Nanobody substitutions against a Thalassotalea Hpt domain-containing protein

The starting design is a 126-residue nanobody (VHH) that sets its three binding loops, CDR1, CDR2 and CDR3, against a mostly helical face of an Hpt domain-containing protein from Thalassotalea.

Starting design: EVQLVESGGGLVQAGDSLRLSCTASGRLLSNPNMAWFRQAPGKEREFVSVISLSDGRTDYADSVRGRFSISADSAKNTVYLQMNSLKPEDTAVYYCAVLKVFIPGSQITEKDVKHWGQGTQVTVSS

Target: MANKPLIDETLLSGYIESLGKNIVEQMFGLYKEQSVIYINEIAATLPDGSQQDWHERCHKFKGAASSVGLLQMHAYMVEIEHSQAPSDEKQAFVKEMLALNEASIETFKKWLDTH

Structure prediction before any mutation:
């Protein structure tokens, strides 16, 4: 199965053209810091948090990932944000979320360093 | 860069108590997840305890639950590990750590660690 790319290079190239590389680097820096906070807020809804808390926190992170063009991260968040899975399955979702975020950040940084 | 400075280790007898402390400095996210690990001679480094400085949630390895207590002064980015009813099996180098993420209920391993301290020796004699 062909997978989405981790990052939307067309979107990011457009950002560089319209905003400049310095601003895109600032956006990336903010995303790196904020994404970890969002993931920990999602994790903190477990085990007892409401379905609404899970949804709202996932939705916020989904928006952040979308804003910087993280295609796989966004698709993953779309898949899980409305999940009614039990807490132990959601723990696994958060572990995958962190791993995918780290991979996305690494790819974004390598792309940015060469453009 | 992040520095973690542990203190409070030492030599004690079985049944004694010790209190470890760890202060984090340098560039950290607000309200980090701070943890203790330990490595006994000839063994792998294992999780001991964690505290979230954002909401105070904690977790403990089963081998120390009920005997060890983790606490924090979030204003100083400092955590404490109160170790009561020490056993010879608790003999280890104790490491302070900052975790990438704290998932309540999940098994915590070295893979979850972002920053390590240098460690402090705790020796419990029978």
């Amino acid at each position: 199965m062909a997978n989405k790319p981790l990052i939307d290079e067309t979107l990011l190239s457009g950002y560089i053209e319209s905003l400049g590389k310095n601003i895109v680097e600032q956006m990336f820096g903010l995303y790196k810091e904020q994404s970890v906070i969002y993931i920990n807020e999602i994790a903190a809804t477990l085990p007892d948090g409401s379905q609404q808390d899970w949804h709202e926190r996932c939705h916020k992170f989904k928006g952040a990932a979308s804003s910087v063009g993280l295609l796989q991260m966004h698709a993953y968040m779309v898949e899980i944000e409305h999940s009614q899975a039990p807490s132990d399955e959601k723990q696994a979702f958060v572990k995958e979320m962190l791993a995918l975020n780290e991979a996305s950040i690494e790819t974004f940084k390598k792309w940015l360093d060469t453009h | 860069e992040v520095q973690l400075v542990e203190s409070g280790g030492g030599l004690v007898q079985a049944g004694d108590s010790l209190r470890l402390s760890c202060t984090a400095s340098g560039r950290l996210l607000s309200n980090p997840n701070m943890a203790w690990f330990r490595q006994a001679p000839g063994k792998e480094r294992e999780f001991v305890s964690v505290i979230s400085l954002s909401d105070g949630r904690t977790d403990y390895a089963d081998s120390v639950r009920g005997r060890f207590s983790i606490s924090a002064d979030s204003a100083k980015n400092t955590v404490y590990l109160q170790m009561n009813s020490l056993k010879p099996e608790d003999t280890a180098v104790y490491y302070c750590a900052v975790l990438k993420v704290f998932i309540p209920g999940s098994q915590i391993t070295e893979k979850d660690v972002k920053h390590w301290g240098q460690g402090t020796q705790v020796t419990v004699s029978s």

All structures and binding changes here come from computational prediction, and none is measured. Residues are numbered sequentially along each chain, with no antibody numbering scheme.

In CDR1, binder R27 forms a salt bridge with target E33, and binder L29 rests against target E33 and V36. Target N40 makes hydrogen bonds with binder N33 and the backbone of binder K100 and F102. In CDR2, binder R57 lies against target A44 and bonds to its backbone. In CDR3, K100 pairs with target E102, V101 covers target N40 and L98, and I103 nestles against target Q91, V94 and K95. Binder P104 meets target P47 and Q91, and binder S106 hydrogen-bonds to target K95.

Each variant is made from, and compared with, the best design so far, called the parent.

1. What happens to predicted binding with R57Y, K100Y and F102W? Result: It gets far weaker. The variant cannot be placed reliably on the target, so its contacts are unknown. It gives up the side chains that bond to target A44 and E102 while adding bulk, but no single substitution can be blamed. The starting design remains the parent.

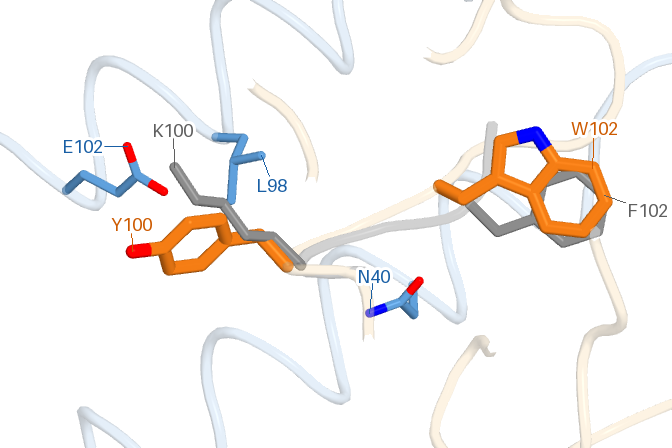
K100Y and F102W are laid onto the parent's pose, with old side chains in gray, new ones in orange, and target N40, L98 and E102 in blue. Throughout, dashed lines are the polar contacts of just the one model drawn; a bond that most other predictions lack is treated as absent in the text.

2. How does modelled binding shift, if at all, with S52R, K100Y and K114D? Result: It shifts upward. Binder R52 reaches target A44, where serine has no steady contact. Binder Y100 trades the salt bridge with target E102 for packing against target V36 and keeps its backbone bond to target N40. Position 114 makes no lasting contact either way. Elsewhere, binder N31 gains a backbone bond to target N40 and binder V101 meets target I39, while binder S106 loses its bond to target K95. The added packing may explain the gain, though the substitutions are not separated here. All three carry forward.

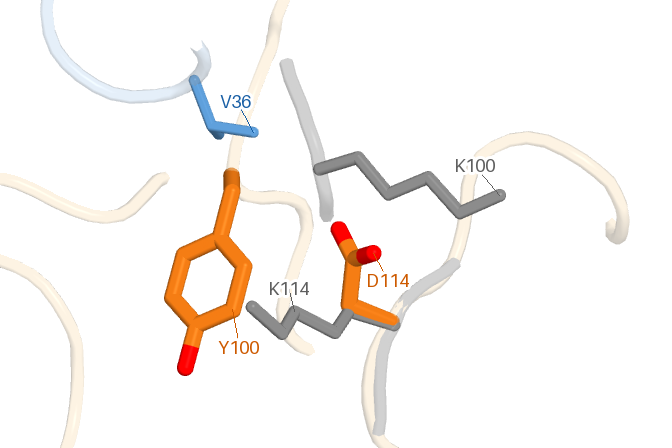
K100Y and K114D are shown with target V36, the old binder laid onto the new pose.

3. Is the binder predicted to bind better with F102W? Result: Yes, better. Either residue bonds to target N40 through its backbone. The bond from binder S106 to target K95 returns, while binder N31 and Y100 lose their backbone bonds to target N40 and binder R57 eases off target P47. The larger ring may settle CDR3 differently, but the contacts do not clearly explain the gain. W102 joins the parent.

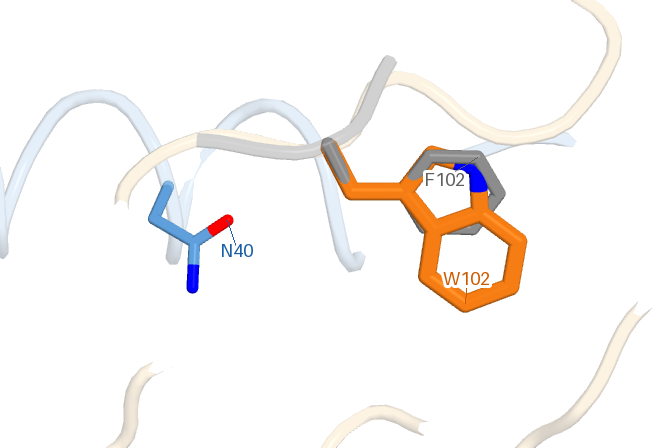
F102W is shown beside target N40.

4. What does S106H do to expected binding? Result: Binding gets much weaker. Serine hydrogen-bonds to target K95, whereas histidine only leans against it. Variant 2 improves despite losing that bond, so the bulk of the ring may be part of the problem. The parent keeps S106.

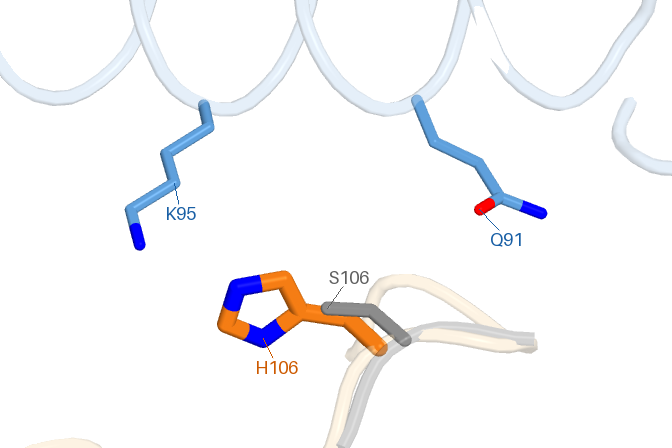
S106H is shown with target Q91 and K95.

5. Which way, if any, does predicted binding move with P104Y? Result: Sharply downward. Proline makes a backbone bond to target Q91. Tyrosine spreads across target L46, P47, S87 and Q91 and hydrogen-bonds to target S87 and D88, and binder N31, R52 and R57 also gain contacts. However, binder I103 comes away from target V94 and K95, and binder S106 loses its bond to target K95. The new contacts apparently cannot make up for unseating this stretch of CDR3. P104 stays.

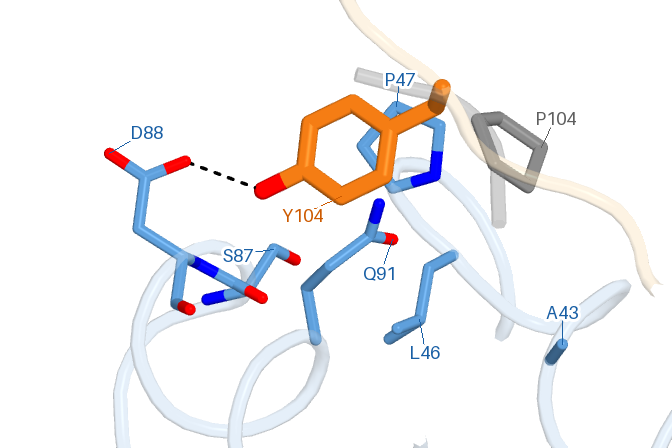
P104Y is shown among target L46, P47, S87, D88 and Q91.

6. Do Y100F, I103S and G105Y improve modelled binding? Result: No, it is far worse. In the parent, Y100 lies against target V36, I103 covers target Q91, V94 and K95, and G105 grazes target Q91. The variant has no dependable bound structure. Losing isoleucine's nonpolar surface or replacing a flexible glycine with a large ring could each be costly, but the effects cannot be separated. None is kept.

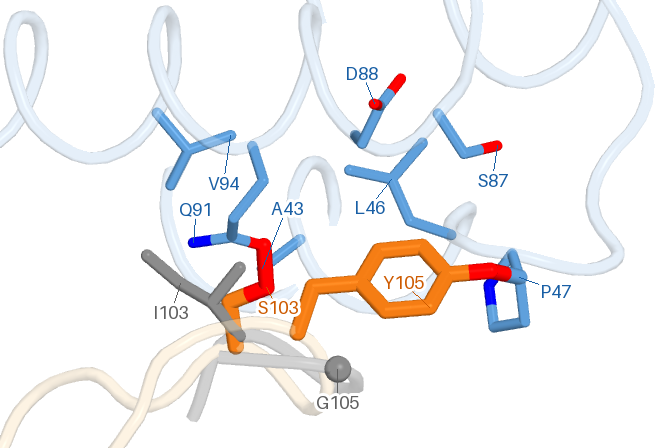
I103S and G105Y are shown with target residues including L46, P47, Q91 and V94.

7. What happens to computed binding with Y100T? Result: It weakens greatly. Threonine regains a backbone bond to target N40 but loses tyrosine's packing against target V36. A short, branched side chain probably cannot cover that nonpolar spot as a ring does. The parent retains Y100.

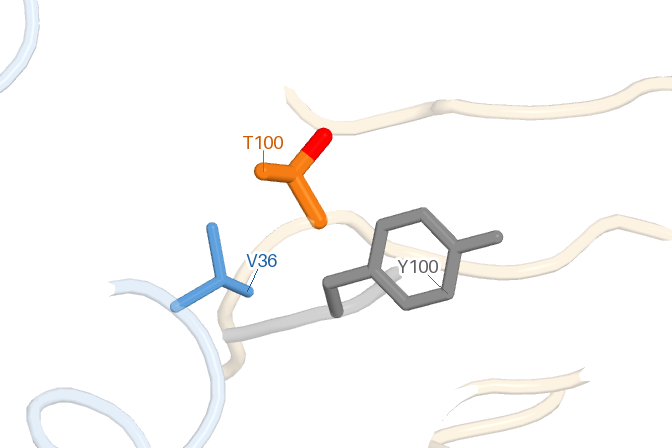
Y100T is shown beside target V36.

8. Does predicted binding shift with R52S? Result: It hardly moves. Restoring serine removes this position's packing against target A44, but binder R57 now bonds to the backbone of target A44 and L46. One CDR2 arginine seems able to stand in for the other. With no clear gain, the parent keeps R52.

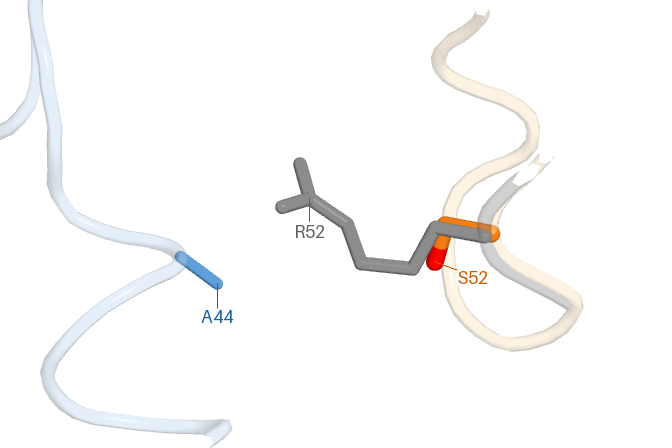
R52S is shown beside target A44.

9. Is binding expected to be better with S30A, R57T and Y100H? Result: No, about the same. Position 30 only brushes target I37 either way, and T57 gives up arginine's faint contact with target L46 and P47. Histidine preserves the packing against target V36, and binder N31 regains its backbone bond to target N40. This fits a preference for a ring at binder position 100, although gains and losses could be cancelling. The parent is unchanged.

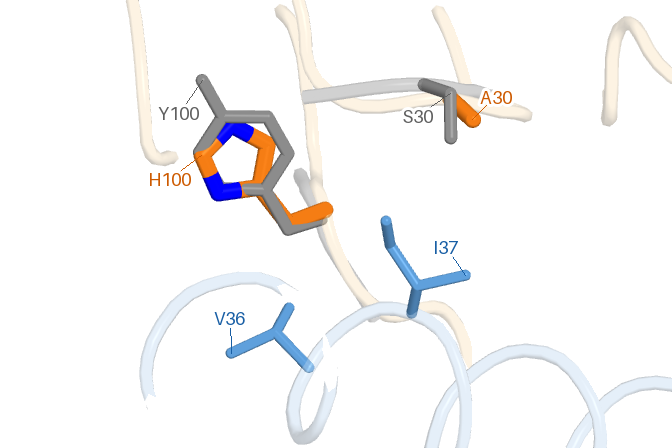
Y100H and S30A are shown with target V36 and I37.

10. What becomes of modelled binding with N33T? Result: It gets far weaker. Binder N33 hydrogen-bonds to target N40 in the middle of the site, and with threonine no trustworthy complex emerges. Threonine is polar too, but it probably lacks the reach and geometry of the amide. N33 stays.

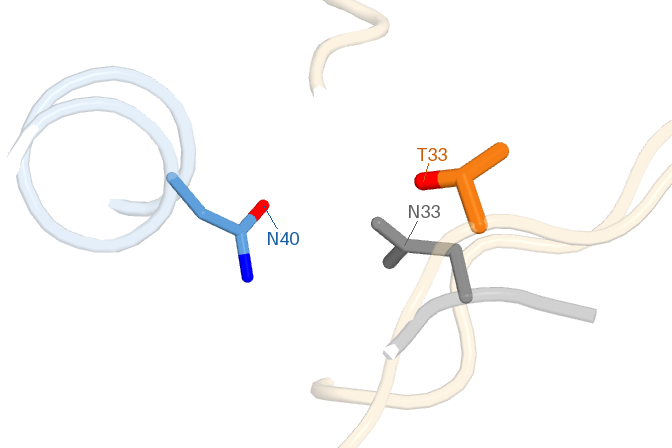
N33T is shown beside target N40.

11. How, if at all, does R52L shift predicted binding? Result: It shifts downward. Arginine packs against target A44, while leucine only skims target N40 and A44. Binder R57 gains a bond to the backbone of target L46, but binder S106 loses its bond to target K95. Since serine is tolerated here, lost packing alone is an unlikely cause, and a branched, nonpolar side chain may sit poorly among the nearby polar groups. R52 stays.

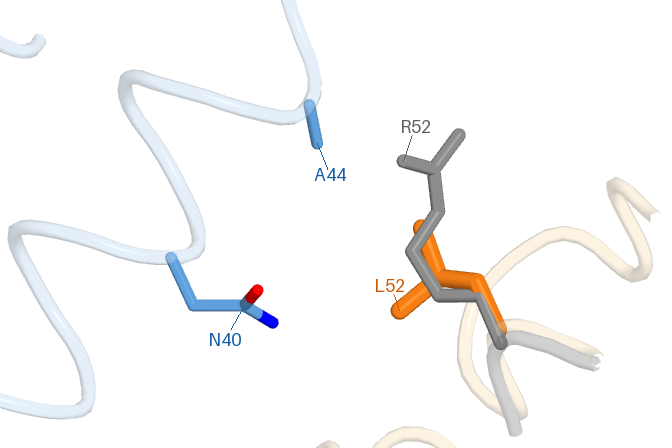
R52L is shown with target N40 and A44.

12. Does N33D give better computed binding? Result: No, far worse. No reliable bound arrangement is found. Aspartate has nearly the shape of asparagine, but it adds a negative charge and its side chain cannot donate a hydrogen bond. Together with N33T, this suggests that target N40 needs a neutral amide as its partner here. The parent keeps N33.

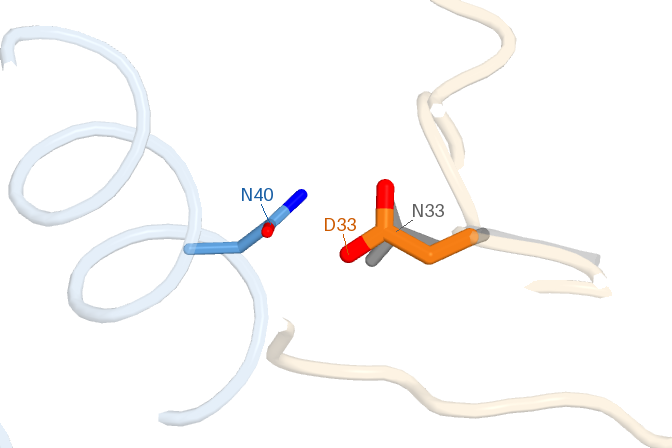
N33D is shown beside target N40.

13. What happens to predicted binding if we go with R57Y? Result: It improves. Arginine only grazes target L46 and P47, whereas tyrosine lies against P47, and aromatic rings often pair well with proline. Binder R52 also gains a bond to the backbone of target L46, binder P104 packs against that leucine, and binder N31 recovers its backbone bond to target N40. Y57 carries forward.

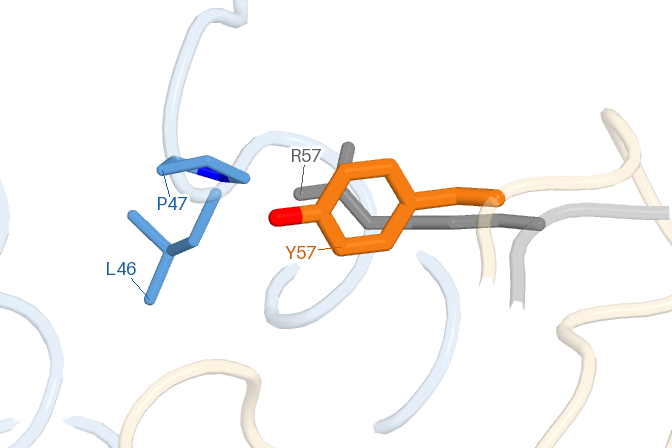
R57Y is shown with target L46 and P47.

14. Does expected binding move either way with S106R? Result: It falls steeply. The serine that bonds to target K95 is gone, and the variant's placement is uncertain. A positive charge beside that lysine may hurt, but histidine also fares badly here, so excess size is the likelier shared cause. S106 stays.

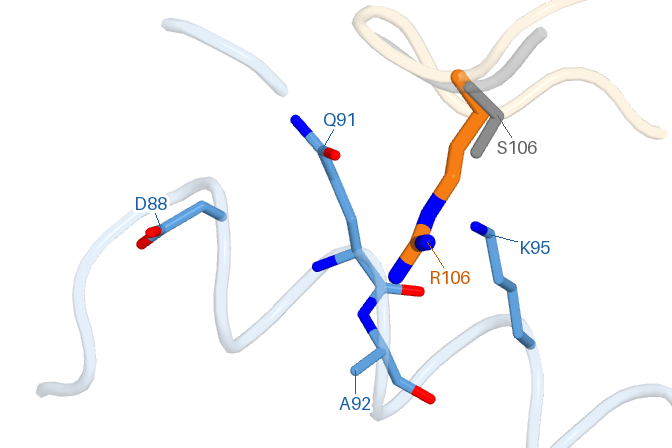
S106R is laid onto the parent's pose near target D88, Q91, A92 and K95.

15. Is the binder modelled to bind better with V101T? Result: No, much worse. Valine sits against target N40 and L98, and the threonine variant yields no convincing complex. The two side chains are similar in shape, so the likely cost is putting a hydroxyl where a methyl group suits the nonpolar surface of target L98. V101 stays.

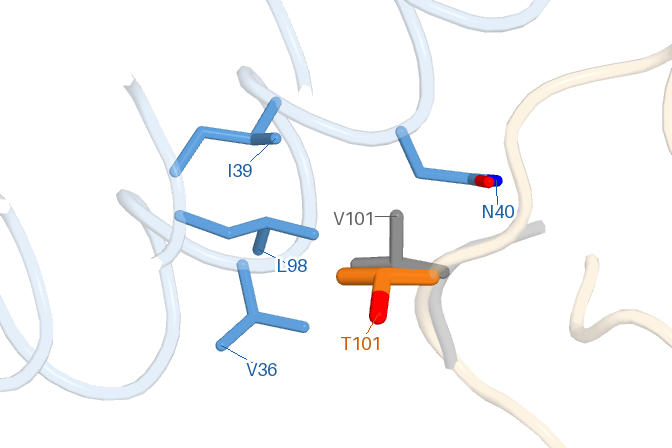
V101T is laid onto the parent's pose near target V36, I39, N40 and L98.

16. What does Y100W do to predicted binding? Result: It is roughly unchanged. Tryptophan rests against target V36 as tyrosine does, so the larger ring appears to be accepted without adding anything. The parent keeps Y100.

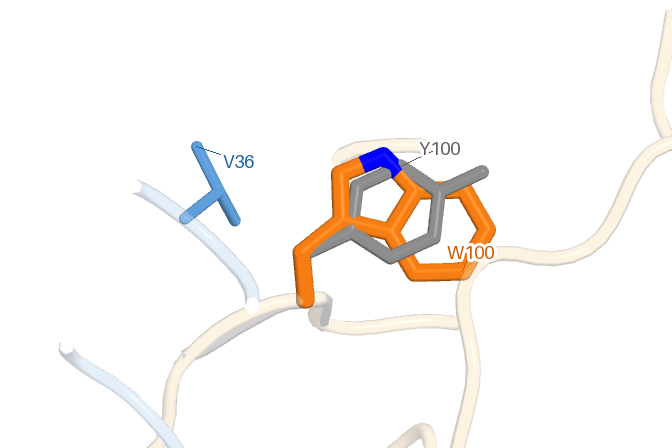
Y100W is shown beside target V36.

The best design overall is variant 13, which carries S52R, R57Y, K100Y, F102W and K114D. Its interface is modelled with confidence, and it is predicted to bind far better than the starting design.

Final design: EVQLVESGGGLVQAGDSLRLSCTASGRLLSNPNMAWFRQAPGKEREFVSVIRLSDGYTDYADSVRGRFSISADSAKNTVYLQMNSLKPEDTAVYYCAVLYVWIPGSQITEKDVDHWGQGTQVTVSS

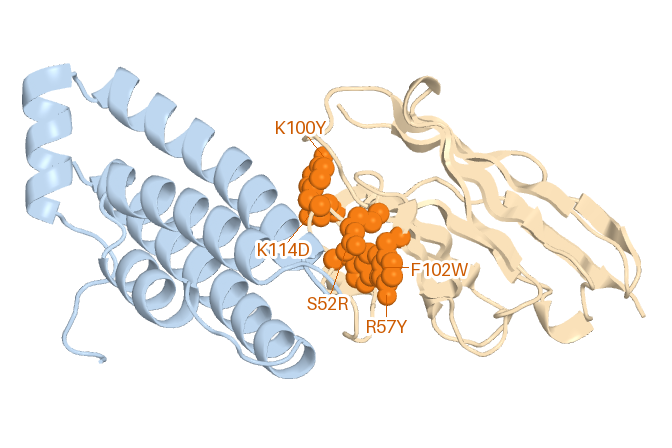
The whole final complex shows the target in pale blue and the binder in pale orange, with side chains that differ from the start as orange spheres.

This design contains all three substitutions of variant 1, which fares very poorly, and differs from it only by S52R and K114D. One possible reason is that binder R52 takes over the bond to the backbone of target A44 that binder R57 originally makes, leaving position 57 free to hold a ring. K114D is never tested alone, so its part is unknown.

Against this target, the predictions favor a binder that surrounds target N40 with a neutral amide at binder position 33, a nonpolar valine at 101 and backbone hydrogen bonds, with tryptophan preferred to phenylalanine at 102. They favor an aromatic ring at binder position 100 over target V36, and tyrosine at 57 against target P47 when arginine occupies 52. They also favor keeping binder I103, P104 and a small, polar S106 seated along the target helix bearing Q91, V94 and K95. Binder R27 and L29 still meet target E33 in the final design, though neither is varied. The changes they disfavor are threonine or aspartate at binder position 33, leucine at 52, threonine at 100 or 101, and bulky side chains at 104 or 106, even when these bring new contacts.